Side-chain changes in a nanobody modelled against ribosomal protein bL17

The target is bL17, a protein of the bacterial large ribosomal subunit. The site is a patch of β-strands bordered by loops and a helix.

Target sequence: MRHRVGGRKLQRTSSHRLALFRNQSAALIKHEQIITTLAKARELRPYTEKLITLAKKGGLANRRLAHSRLLDDTQLKKLFDVLAERYKDRNGGYTRIIKAGIRASDAAQMAVIELVDRDTTAKGQDSGPVQVEEQENEEA

Starting nanobody (VHH): QVQLQESGGGLVQAGGSLRLSCAASGSIESNPFMGWYRQAPGKQREFVAISNDVQTVYAGSVKGRFTISRDNAKNTVYLQMNSLEPEDTAVYYCNVIQSGGKYWGQGTQVTVSA

The two are predicted to dock like this:
Amino acid sequence: MRHRVGGRKLQRTSSHRLALFRNQSAALIKHEQIITTLAKARELRPYTEKLITLAKKGGLANRRLAHSRLLDDTQLKKLFDVLAERYKDRNGGYTRIIKAGIRASDAAQMAVIELVDRDTTAKGQDSGPVQVEEQENEEA
Amino acid sequence: QVQLQESGGGLVQAGGSLRLSCAASGSIESNPFMGWYRQAPGKQREFVAISNDVQTVYAGSVKGRFTISRDNAKNTVYLQMNSLEPEDTAVYYCNVIQSGGKYWGQGTQVTVSA
């Protein structure tokens, strides 16, 4: 069975992918619930859960590492001050994915990704709407 | 524990407009995703539009013609449908996605005559 050559998206760089994950993980931490495609939600899950694990470990080294991946000082503070305590007794599984139906135009499976035991009032509390979602709105 | 009631469906000529409403009651969270799906005869239910206070997403086939909006004080979502085409004929379902679950309305019929 031959590997499919050129099936990968050569148009996206690793820097572009990192920016997408940073922005989406910041949005997920901030709002605790976002909608995107299922494929993106599945990639975002381990990225965001690693950040929560770093926050649970605590300390300056882990905070610096989480900052390098997140780059959002406000959400970094929330991650360490709020989410670490919320999940102190939970071993992984900090996110949940809810399928939100198929978009007929491209057959993309839509999904809501959310924090388990989320704060339902978190949306927009510290900075208002997150601009990353406009890109997802156009694709979704 | 969430109840959804759609209204505003009906018969309209091609090129016309309708506005759908969906009121949510029961154990509704603040700022859930609320939106609209539709099912034409013989087809599977398809995504139309969904919104919370942060994100709004449209299906490509309705973008520019349909506008979703919300009244959070009334837990009500609206779908303004302009430039309607016969292909928009379907039962339109209200949907709420909140922590851990989805809820559906009973549907409201929209019929667009040529």

All structures and binding outcomes here are computed, with a model's rating of the interface standing in for measurement. Numbering is sequential along each chain and follows no antibody scheme. Residues belong to the nanobody unless labelled as the target's. Each mutant is made from, and compared with, the best design so far, called the incumbent.

1. V54->F, in CDR2, leaves predicted binding essentially unchanged. Valine rests against target H31, and the larger ring also reaches target I34 and P129. Elsewhere, K102 loses its packing on target I98. The extra nonpolar surface brings no net gain, so the starting design remains the incumbent.

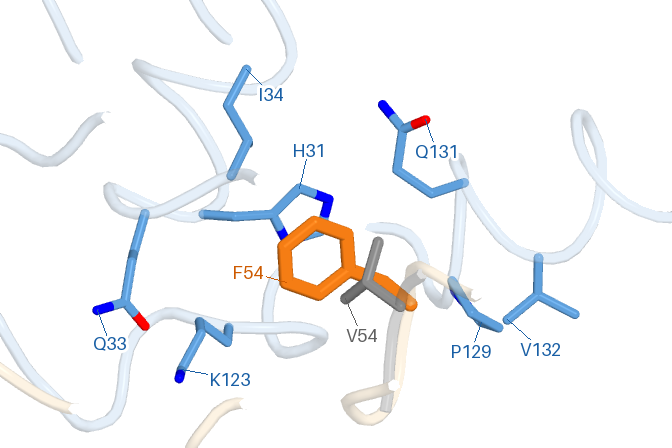
V54->F near target H31, I34 and P129, with the old side chain in gray, the new one in orange and target residues in blue. Only one of the repeated predictions is pictured each time, with dashes for its possible hydrogen bonds; a bond that most other predictions lack is treated as absent in the text.

2. Q55->R, in CDR2, is strongly disfavored by the calculation. Glutamine lies against target I34, I35 and E133 and hydrogen-bonds to the backbone of target I35. The mutant cannot be placed reliably on the target, so its contacts are unknown. A long, charged group may fit poorly against this strand, and Q55 stays.

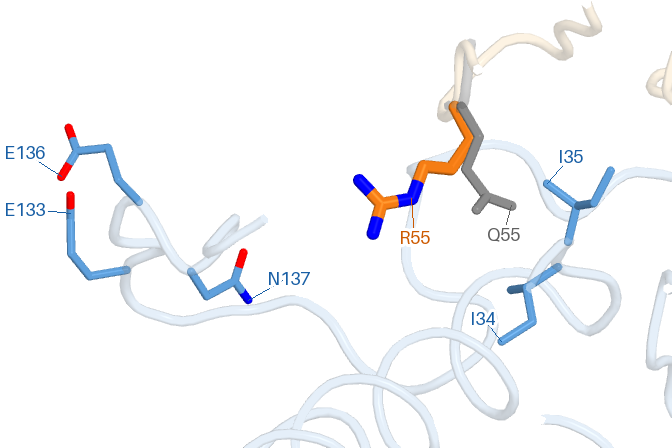
Q55->R with target I34, I35 and E133.

3. G101->F, in CDR3, is predicted to bind more weakly. Glycine only grazes target I98, and the ring finds no lasting partner, while S99 loses its hydrogen bond to target R118. Replacing a flexible glycine may disturb the loop without adding any packing. The change is dropped.

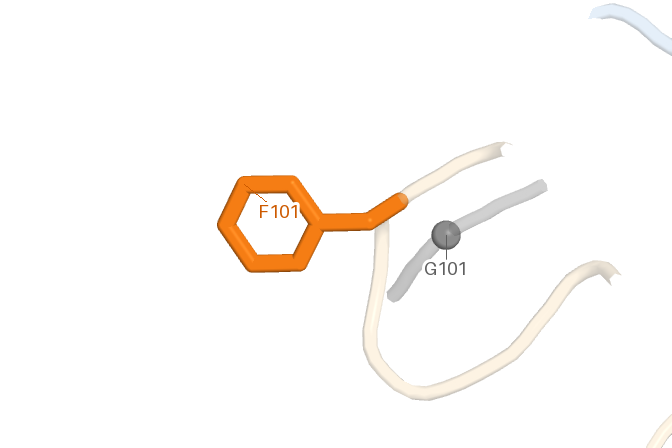
G101->F, with no target residue near enough to be drawn.

4. A59->Q, in CDR2, is superior by the score. Alanine scarcely reaches target R103, whereas glutamine packs against it and hydrogen-bonds to the backbone of target A104 and S105. The neighboring G60 also gains a backbone hydrogen bond to target S105. A longer side chain ending in an amide apparently bridges the gap to this loop's peptide groups. The mutant becomes the incumbent.

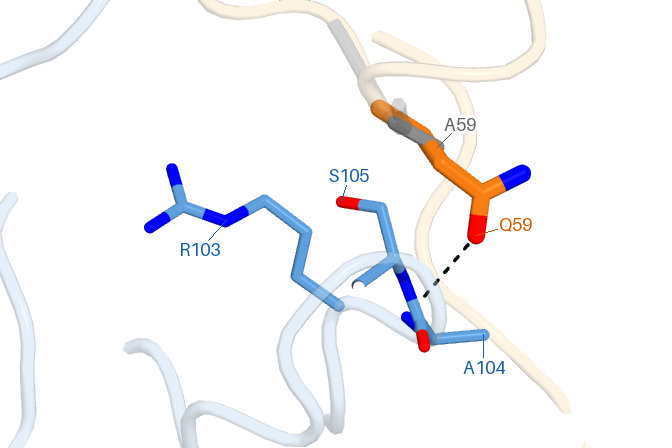
A59->Q with target R103, A104 and S105.

5. Q55->K, in CDR2, is predicted to bind much more weakly. Glutamine's packing on target I34 and I35 and its hydrogen bond to the strand give way to glancing contact with target I35 and E133. F47 gains packing on target M110, but G60 loses its bond to target S105. Together with the arginine result, this suggests that the neutral amide suits this spot far better than a positive charge. Q55 is retained.

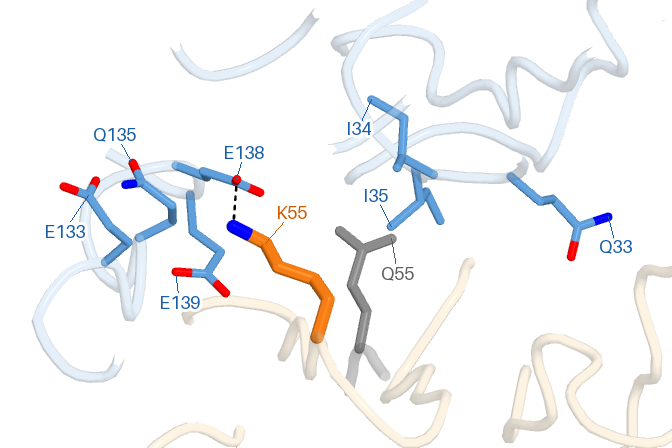
Q55->K with target I34, I35 and E133.

6. K102->T, in CDR3, is inferior by the score. Lysine donates a hydrogen bond to the backbone of target K99, while threonine merely brushes target I98, probably because it is too short. V54 also loses contact with target K123, and Q59 its bond to target S105. The incumbent stands.

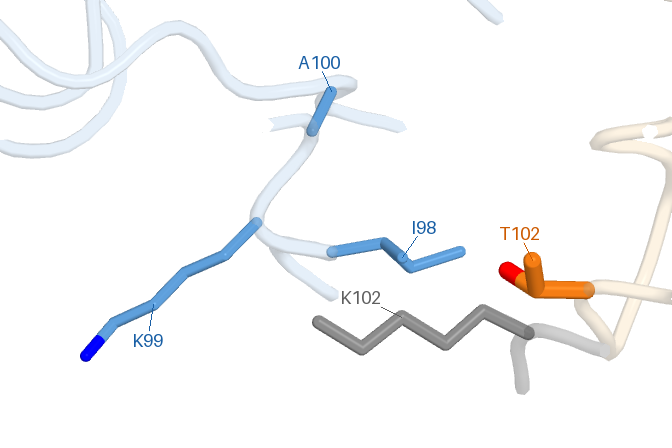
K102->T with target I98, K99 and A100.

7. G100->L, in CDR3, is computed to be highly unfavorable. The glycine backbone hydrogen-bonds to target E114, but leucine makes no persistent contact, and the bond from G60 to target S105 disappears too. The loop may need glycine's small size or conformational freedom to approach the carboxylate. Glycine is kept.

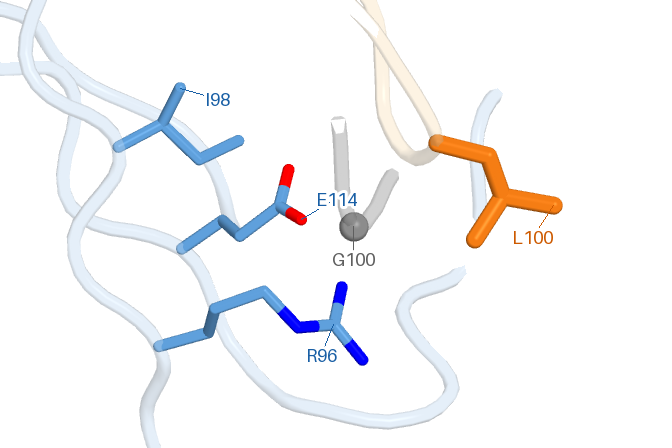
G100->L with target R96, I98 and E114.

8. N52->D, in CDR2, greatly improves predicted binding. Asparagine makes only faint contact with target Q33, whereas aspartate packs against target K123 and forms a salt bridge with it. The two side chains are almost the same size, so the gain most likely comes from placing a negative charge beside the lysine. This mutant, which also carries Q59, becomes the incumbent.

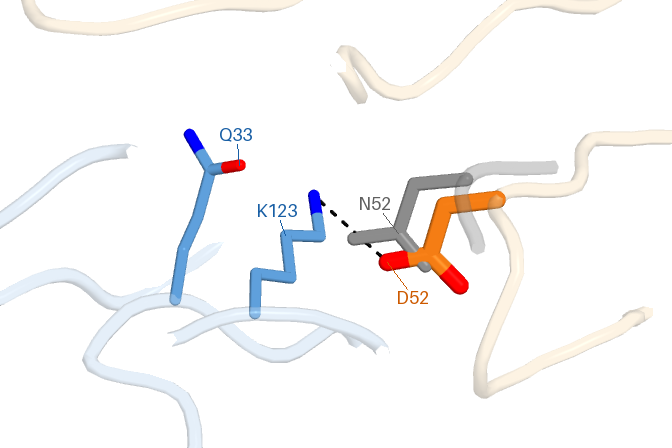
N52->D with target Q33 and K123.

9. I97->L, in CDR3, is markedly inferior by the score. Isoleucine packs on target I98, A100 and V112, and leucine keeps the first and last of these but loses the alanine. The isomers differ in where they branch, so this nonpolar patch seems to select for shape as well as hydrophobicity. I97 stays.

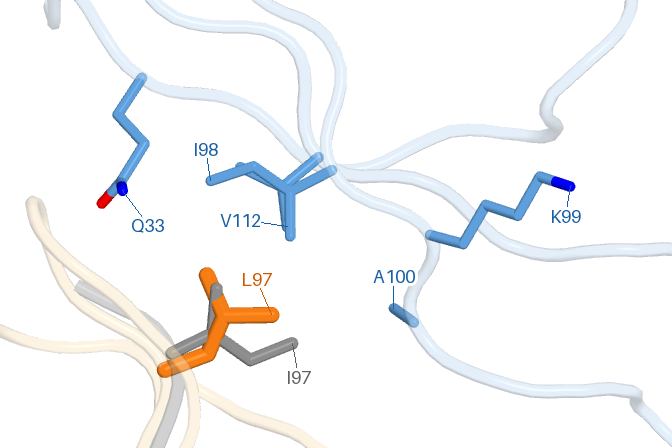
I97->L with target I98, A100 and V112.

10. G100->P, in CDR3, sharply reduces predicted binding. Proline has no backbone NH to donate, and the bond to target E114 is replaced by marginal contact with target I98. S99 trades its hydrogen bond to target R118 for bonds to target R96 and E114, which evidently do not compensate. Both leucine and proline lose glycine's bond, supporting the idea that its backbone geometry matters. The change is discarded.

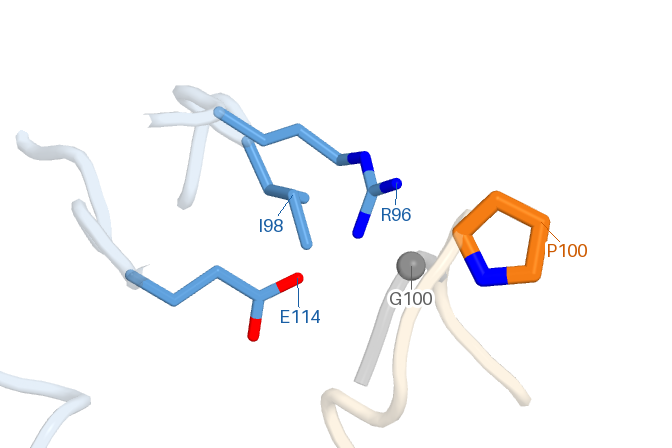
G100->P with target R96, I98 and E114.

11. T56->Q, in CDR2, is about level with the incumbent by the score. Neither threonine nor the longer glutamine holds a contact with the target, consistent with a position outside the interface. The incumbent is kept.

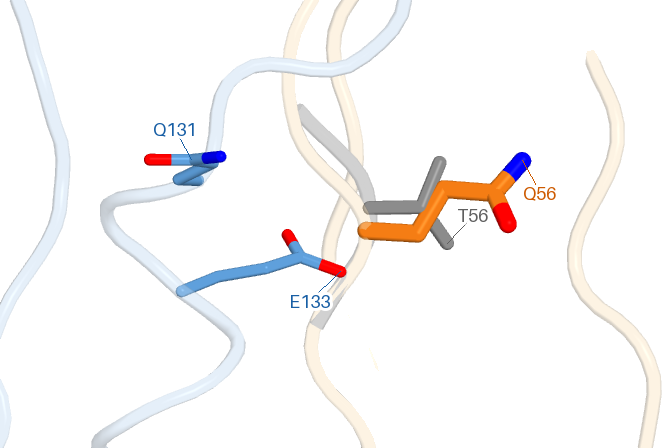
T56->Q with target Q131 and E133.

12. T56->I, at the same position, has no clear effect on predicted binding. Isoleucine keeps threonine's β-branch without its hydroxyl and likewise finds no stable partner. Q59 loses its hydrogen bond to target A104 at no evident cost. The change is not carried forward.

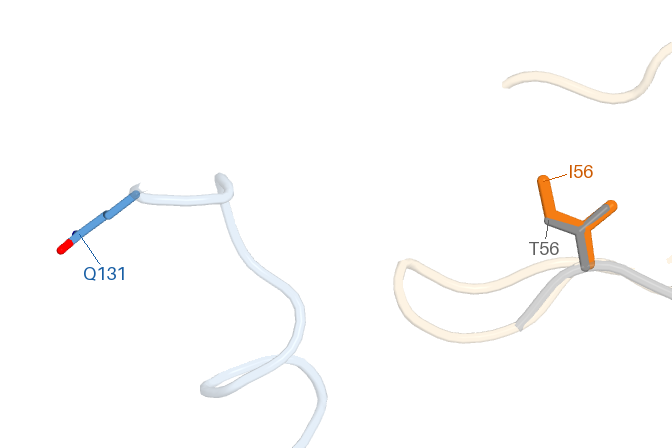
T56->I with target Q131.

13. T56->N, again in CDR2, is computed to be unfavorable. Like threonine, asparagine has no sustained contact with the target, so the contacts do not explain the decline. An effect on the loop's own conformation is possible, and T56 stays.

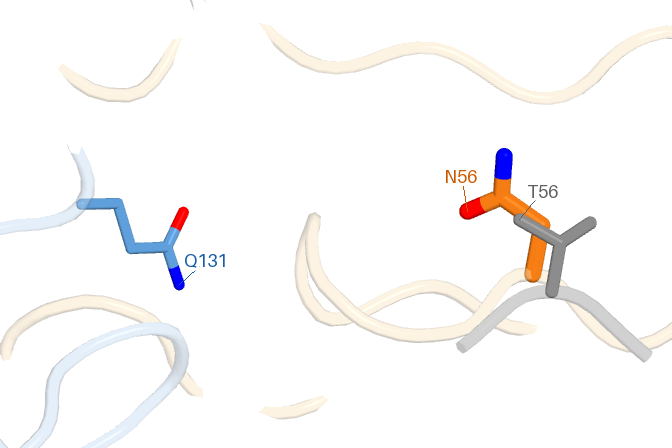
T56->N with target Q131.

14. F33->Y, in CDR1, is heavily disfavored by the calculation. Both rings pack on target Q33, I34, I35 and V112, and tyrosine adds hydrogen bonds to the backbone of target Q33 and I35. The contacts alone would therefore suggest a gain. Burying the hydroxyl may cost more in lost hydration or crowding than those bonds repay. Phenylalanine is retained.

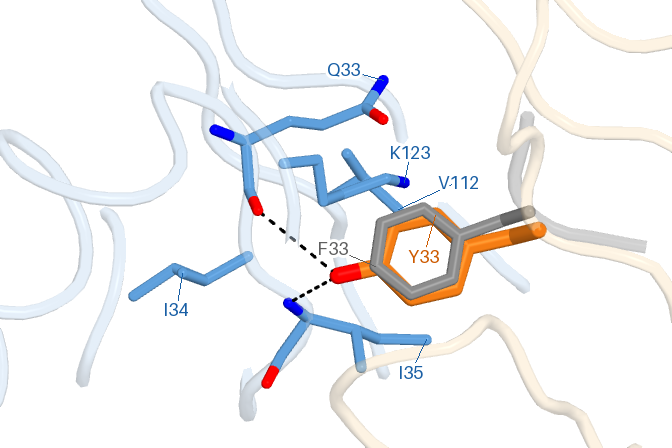
F33->Y with target Q33, I34, I35 and V112.

15. D52->Q, in CDR2, is predicted to bind far more weakly. Aspartate's packing and salt bridge with target K123 are exchanged for a hydrogen bond to target Q33. N31 loses its backbone bond to target K123, and V54 its packing on target H31 and K123. Both neutral amides, asparagine and glutamine, fall well short of aspartate, which points to charge as the important feature. D52 stays.

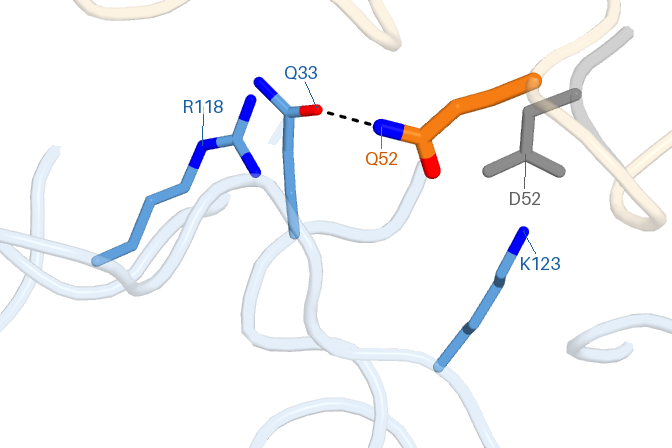
D52->Q with target Q33, R118 and K123.

The best design overall is mutant 8, carrying A59->Q and N52->D. It is far superior to the starting design by the score, and its interface is modelled with confidence.

Final sequence: QVQLQESGGGLVQAGGSLRLSCAASGSIESNPFMGWYRQAPGKQREFVAISDDVQTVYQGSVKGRFTISRDNAKNTVYLQMNSLEPEDTAVYYCNVIQSGGKYWGQGTQVTVSA

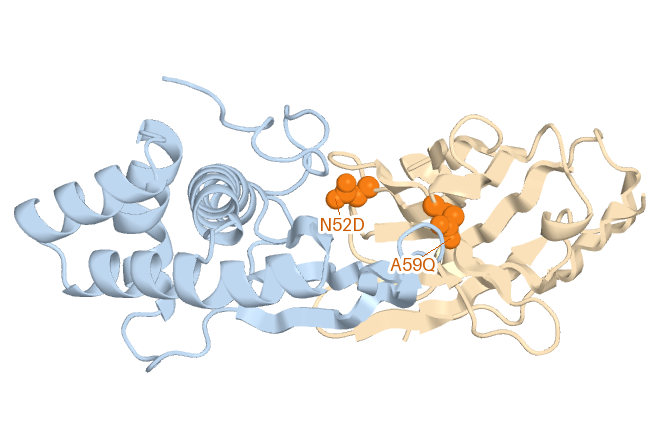
The whole final complex, with the target in pale blue, the nanobody in pale orange and the side chains that differ from the start as orange spheres.

Against this target, the predictions favor a closely fitted nonpolar center surrounded by well-placed polar groups. At the center, F33 covers target I34, I35 and V112, and I97 covers target I98, A100 and V112. Around them, the calculations prefer aspartate at 52 to pair with target K123, glutamines at 55 and 59 to bond with the target backbone at I35 and A104–S105, and lysine at 102 to reach the backbone of target K99. Glycine is preferred at 100, where it bonds to target E114, and at 101.

Other contacts persist but are not tested by substitution: E29 and S99 engage target R118, while framework Y37 and F47 hydrogen-bond to the target backbone at A100 and I102. Position 54 tolerates phenylalanine, and 56 tolerates glutamine or isoleucine, all without predicted gain.

The predictions argue against a positive charge at 55, a neutral amide at 52, bulk or rigidity in place of the glycines at 100 and 101, threonine at 102 and asparagine at 56. They also disfavor seemingly conservative changes at the center, where an added hydroxyl at 33 or a shifted branch at 97 carries a large computed cost.